The target is a bacterial protein containing a phage tail collar domain.

Target sequence: MEPLLGQIVLFSGNFAPRGWAFCNGQLLDIASNEALFAILGTTYGGDGHTSFRLPDLRGRVPMHAGDGPGLTPRRLGEQTGSERRNGSTVEQLELQGSVAGQNMAPQPNRFGTSDDNMQPTLCMNYVIALKGTFPSRN

The binder is an antibody Fv, starting from: VH: QVQLVQSGAEVKKPGASVKVSCKASGYTFTDYGIHWVRQAPGQGLEWMGYIYIKFGDTKYNEKFKGKATMTSDTSASTAYMELSSLRSDDTAVYYCARASRPLRPLDYWGQGTTVTVSS VL: DIVMTQSPSTLSASVGDRVTITCKASQSIGIYLAWYQQKPGKAPKLLISDATTLESGVPSRFSGSGSGTEFTLTISSLQPDDFATYFCQQVLVSPYTFGQGTKLEIK

The target site comprises helical Ile30, Ala31, Glu34, Ala35, Phe37 and Ala38, strand residue Asp29, and loop residues Gly48, His49, Thr50, Phe134, Ser136 and Arg137. Binder residues carry H: (heavy) or L: (light), numbered sequentially along each chain; unprefixed residues are the target's. All structures and binding effects here are computed, not measured. Each variant is built on and compared with the incumbent, the best design so far.

## Isoleucine at L:92

Would ordering L:Leu92 to Ile give me a better binder? No, a far worse one is predicted. Leucine in this third light-chain loop rests against target Ala35 and Phe134. Isoleucine branches nearer the backbone and may fit poorly, but the variant has no reliable pose to confirm this.

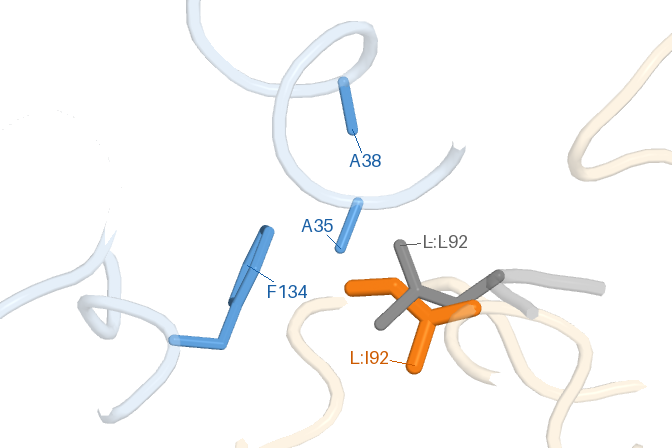
L:Leu92 to Ile, old side chain gray and new orange, with target Ala35, Ala38 and Phe134 in blue. Each close-up shows one of several predicted models, with close polar atoms joined by dashes; the discussion ignores those that don't recur across predictions.

## Threonine at L:93

Any binding penalty from L:Val93 to Thr? None is predicted, and no bonus either. These similarly shaped residues both just graze target Glu34 and Ala35. Valine stays.

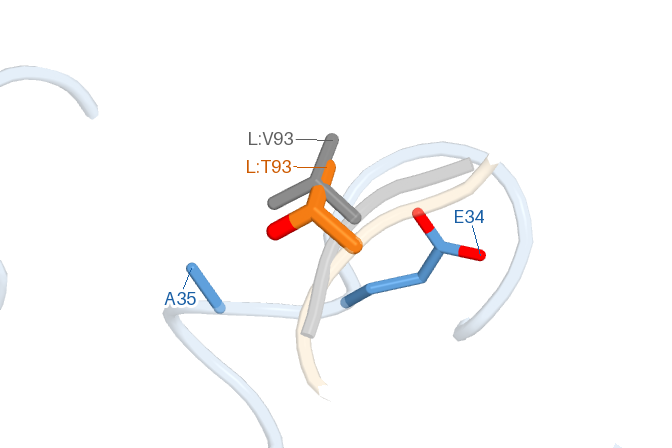
L:Val93 to Thr beside target Glu34 and Ala35.

## Swaps at H:59 and H:101

Do H:Lys59 to Val and H:Arg101 to Ala strengthen the binder's hold? No, modelled binding gets much weaker. The lysine hydrogen-bonds to the backbone of target Ala31, while the arginine only brushes His49. Valine's side chain cannot make that bond, a plausible cause, but the swaps come together and the variant cannot be placed confidently.

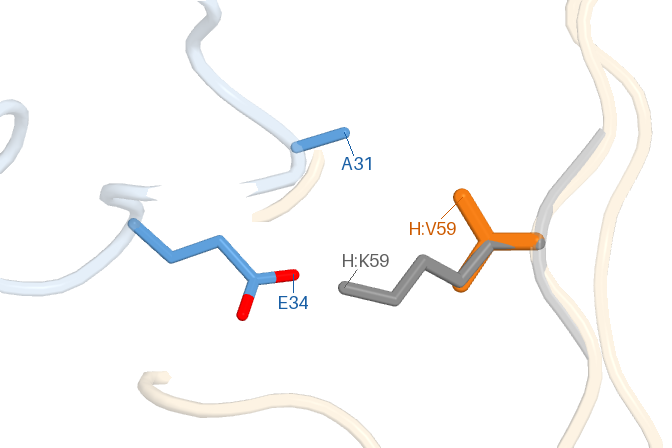
H:Lys59 to Val, laid onto the incumbent's pose, near target Ala31 and Glu34.

## Serine at H:55

How does H:Phe55 to Ser change binding? It boosts predicted binding, and this variant becomes the incumbent. Phenylalanine in the second heavy-chain loop presses against target Thr50, which serine hardly reaches. A small polar group may suit this spot better than a bulky ring.

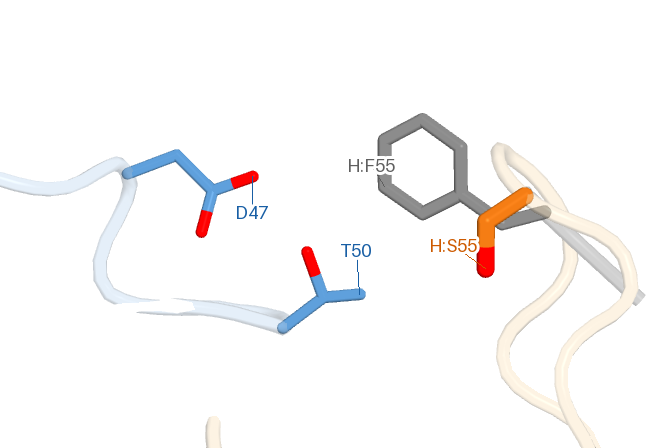
H:Phe55 to Ser with target Asp47 and Thr50.

## Swaps at L:92 and L:94

Do L:Leu92 to Phe and L:Ser94 to Ile make the binder less effective? Yes, far less, by prediction. The leucine lies against target Phe134, and the serine hydrogen-bonds to Glu34 through both backbone and side chain. Crowding or the lost hydroxyl could be responsible; no trustworthy pose emerges, and neither swap can be singled out.

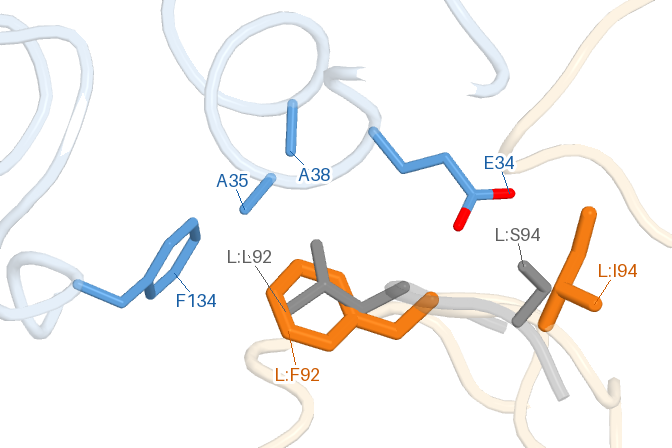
L:Leu92 to Phe and L:Ser94 to Ile with target Glu34, Ala35, Ala38 and Phe134.

## Asparagine at H:57

Is H:Asp57 to Asn neutral for binding? Yes, it is computed to be. Both residues skim target Thr50, and removing the charge alone appears to gain nothing. Aspartate stays.

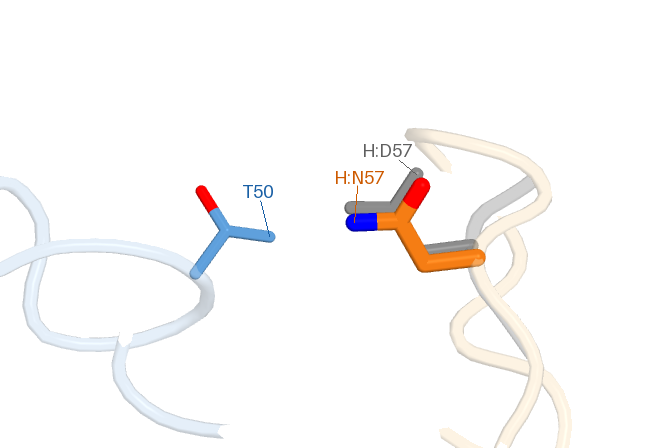
H:Asp57 to Asn near target Thr50.

## Swaps at H:101 and L:30

Would ordering H:Arg101 to His with L:Gly30 to Tyr give me a better binder? No, expect a far worse one. The arginine makes only glancing contact with target Gly48 and His49, as the glycine does with Phe134. Tyrosine might not fit where glycine does, but the variant's placement is uncertain and the contacts leave the loss unexplained.

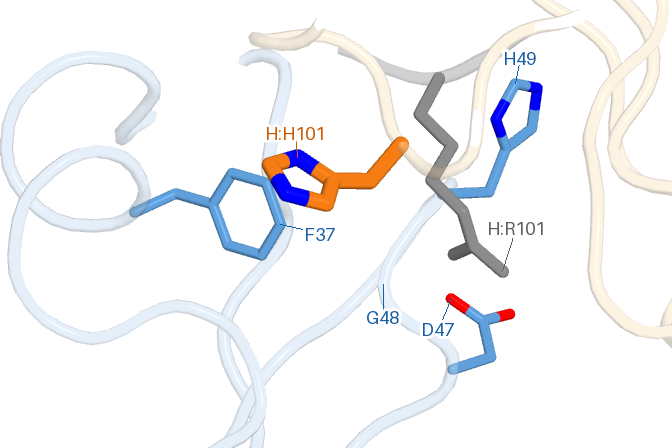
H:Arg101 to His with target Phe37, Asp47, Gly48 and His49.

## Proline at H:103

Any binding penalty from H:Leu103 to Pro? Yes, a predicted penalty. Leucine covers target Phe37 and Ala38, while proline keeps only Ala38. H:Pro102 also loses its packing with Ile30 and Phe37, H:Tyr52 loses Thr50, and H:Asp57 approaches the like-charged Asp29.

Proline probably reshapes the third heavy-chain loop. New contacts from H:Lys54 to His49 and H:Arg101 to Ile30 apparently do not compensate.

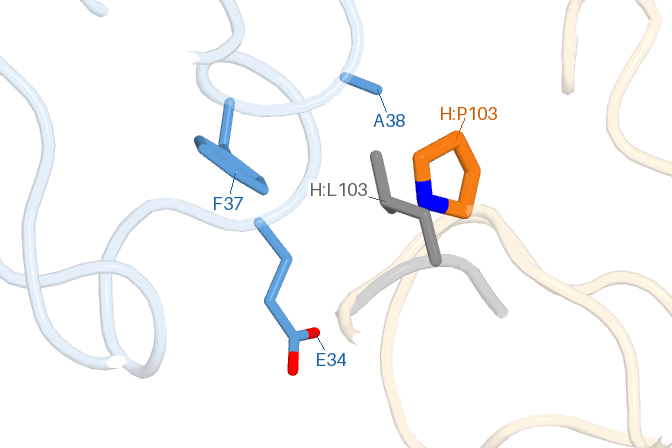
H:Leu103 to Pro beside target Glu34, Phe37 and Ala38.

## Arginine at L:32

Does L:Tyr32 to Arg strengthen the binder's hold? No, computed binding gets weaker. This tyrosine in the first light-chain loop nestles against target Ala38 and Phe134, and hydrogen-bonds to Arg137 and the Ala38 backbone. Arginine merely grazes Ala38, suggesting that a flexible, charged chain poorly replaces the ring on this nonpolar patch.

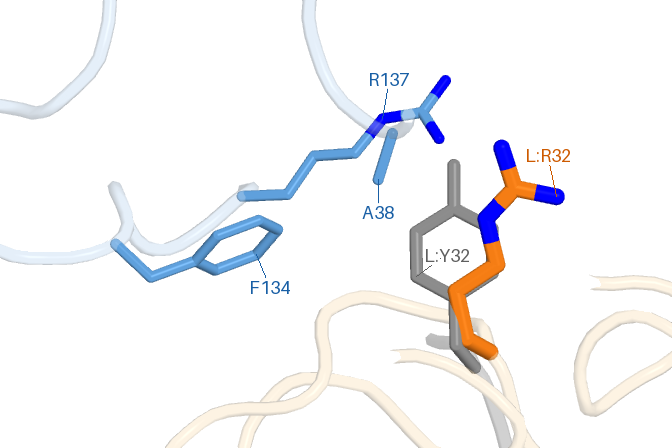
L:Tyr32 to Arg with target Ala38, Phe134 and Arg137.

## Swaps at H:100 and L:29

How do H:Ser100 to Ala and L:Ile29 to Val change binding? They leave predicted binding as is, and neither is kept. Before and after, H:100 scarcely meets target His49 and L:29 scarcely meets Phe134.

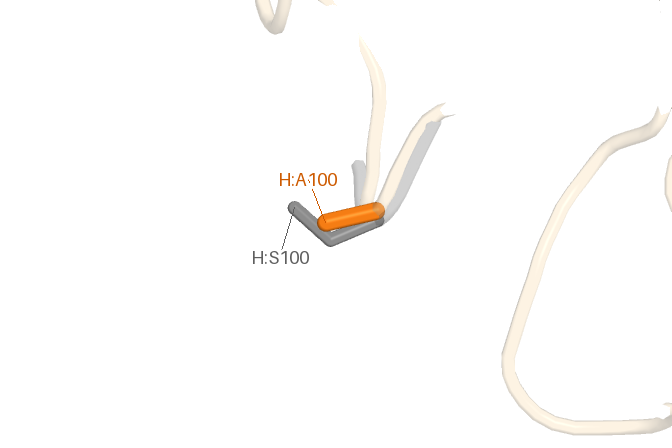
H:Ser100 to Ala, with no target residue close enough to draw.

## Swaps at H:57 and H:100

Do H:Asp57 to Gln and H:Ser100 to Gln make the binder less effective? No, it is modelled as more effective, and both enter the incumbent. H:57 trades a faint touch on target Thr50 for a hydrogen bond to Asp29, while H:100 still only skims His49. Glutamine's extra length may provide reach that asparagine lacks, though this pair alone cannot assign credit.

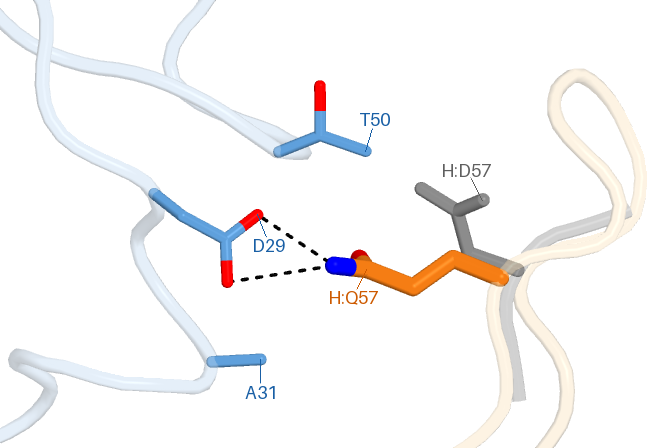
H:Asp57 to Gln with target Asp29, Ala31 and Thr50.

## Isoleucine at H:55

Is H:Ser55 to Ile neutral for binding? No, it is predicted to be detrimental. Isoleucine leans on target Thr50, which serine hardly touches, and H:Tyr52 loses its hydrogen bond to His49. As with phenylalanine, nonpolar bulk seems unwelcome here despite the added contact.

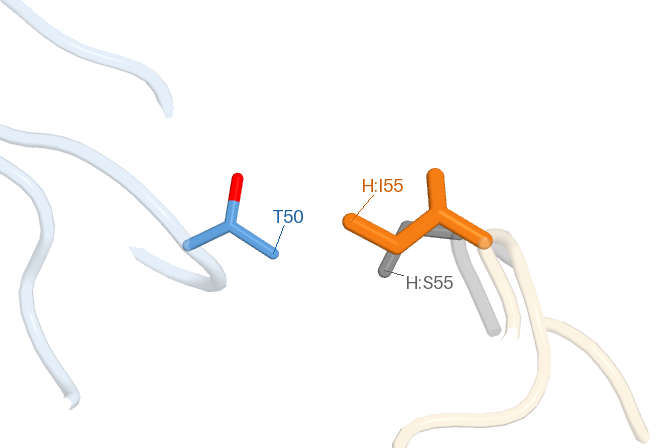
H:Ser55 to Ile beside target Thr50.

## Aspartate at H:57

Would ordering H:Gln57 to Asp give me a better binder? No, the prediction is far worse. The hydrogen bond to target Asp29 gives way to two neighbouring negative charges, although L:Tyr32 gains packing with Phe134. Because H:Gln100 remains, this variant isolates the value of H:Gln57.

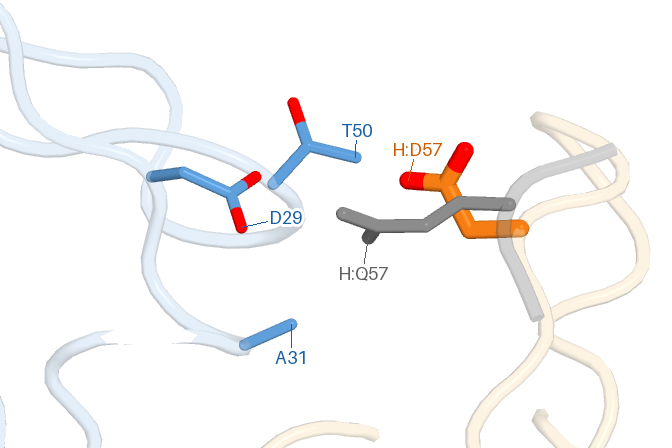
H:Gln57 to Asp with target Asp29, Ala31 and Thr50.

## Swaps at H:101 and L:28

Any binding penalty from H:Arg101 to Met with L:Ser28 to Lys? None is computed, nor any bonus, so the incumbent stands. H:101 goes from brushing target Gly48 and His49 to bonding His49 through its own backbone. L:28 goes from grazing Phe134 and Ser136 to resting on Thr133.

Elsewhere, L:Tyr32 gains packing with Phe134 and L:Leu92 with Ala35. However, H:Tyr52 loses its His49 bond, H:Pro102 its His49 packing and L:Val93 its Ala35 packing. Gains and losses may cancel.

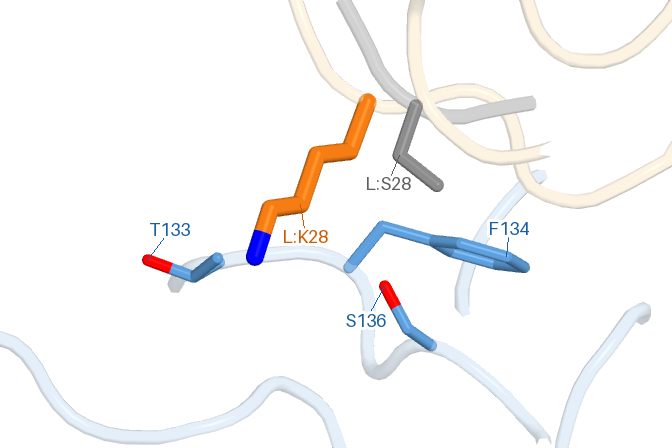
L:Ser28 to Lys with target Thr133, Phe134 and Ser136.

## Swaps at H:57 and L:29

Do H:Gln57 to Asp and L:Ile29 to Val strengthen the binder's hold? No, predicted binding gets weaker. H:57 loses its bond to target Asp29 and just skims Thr50, while L:29 remains at the fringe of Phe134. The missing bond, common to both returns to aspartate, is the likely cause.

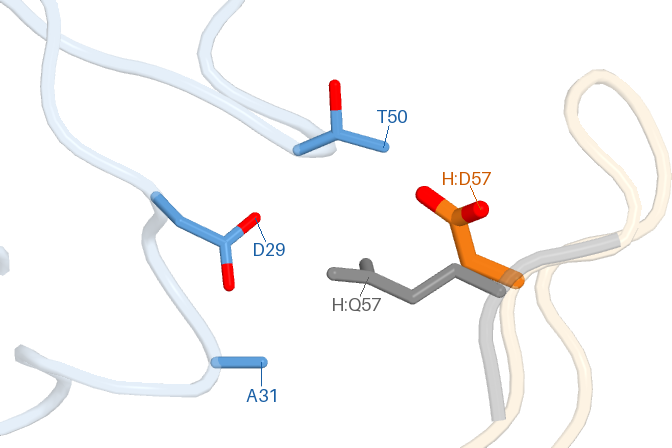
H:Gln57 to Asp near target Asp29, Ala31 and Thr50.

## The best design and its lessons

Which design ranks highest? The one carrying H:Phe55 to Ser, H:Asp57 to Gln and H:Ser100 to Gln. It is predicted to bind far better than the start, with moderate confidence in its interface.

Final sequence: VH: QVQLVQSGAEVKKPGASVKVSCKASGYTFTDYGIHWVRQAPGQGLEWMGYIYIKSGQTKYNEKFKGKATMTSDTSASTAYMELSSLRSDDTAVYYCARAQRPLRPLDYWGQGTTVTVSS VL: DIVMTQSPSTLSASVGDRVTITCKASQSIGIYLAWYQQKPGKAPKLLISDATTLESGVPSRFSGSGSGTEFTLTISSLQPDDFATYFCQQVLVSPYTFGQGTKLEIK

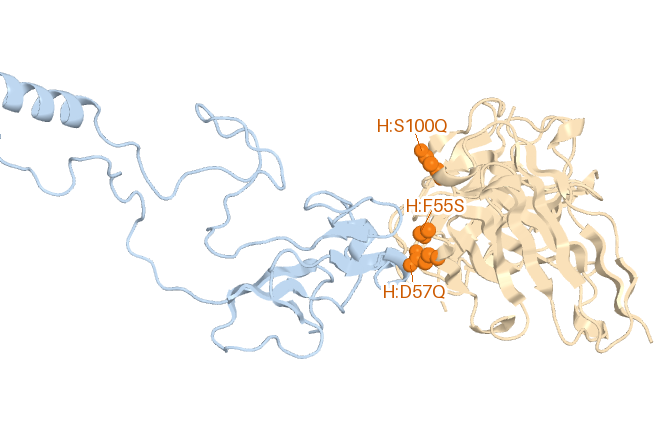
The final complex, target pale blue and binder pale orange, with side chains that differ from the start as orange spheres.

What does this target want from a binder? The predictions favor nonpolar and aromatic side chains over its hydrophobic patch: H:Pro102 on Ile30 and Phe37, H:Leu103 on Phe37 and Ala38, L:Tyr32 on Ala38, and L:Leu92 on Phe134. Around these they favor hydrogen-bond donors: H:Gln57 for Asp29, H:Lys59 for the Ala31 backbone, H:Tyr52 for His49, and L:Ser94 and L:Tyr96 for Glu34. Among these donors, only H:Gln57 is tested alone.

They also favor a small polar residue at H:55, and tolerate conservative swaps at L:29, L:93 and H:100. They disfavor aspartate at H:57, nonpolar bulk at H:55, proline at H:103, arginine at L:32, and even leucine's isomer isoleucine at L:92.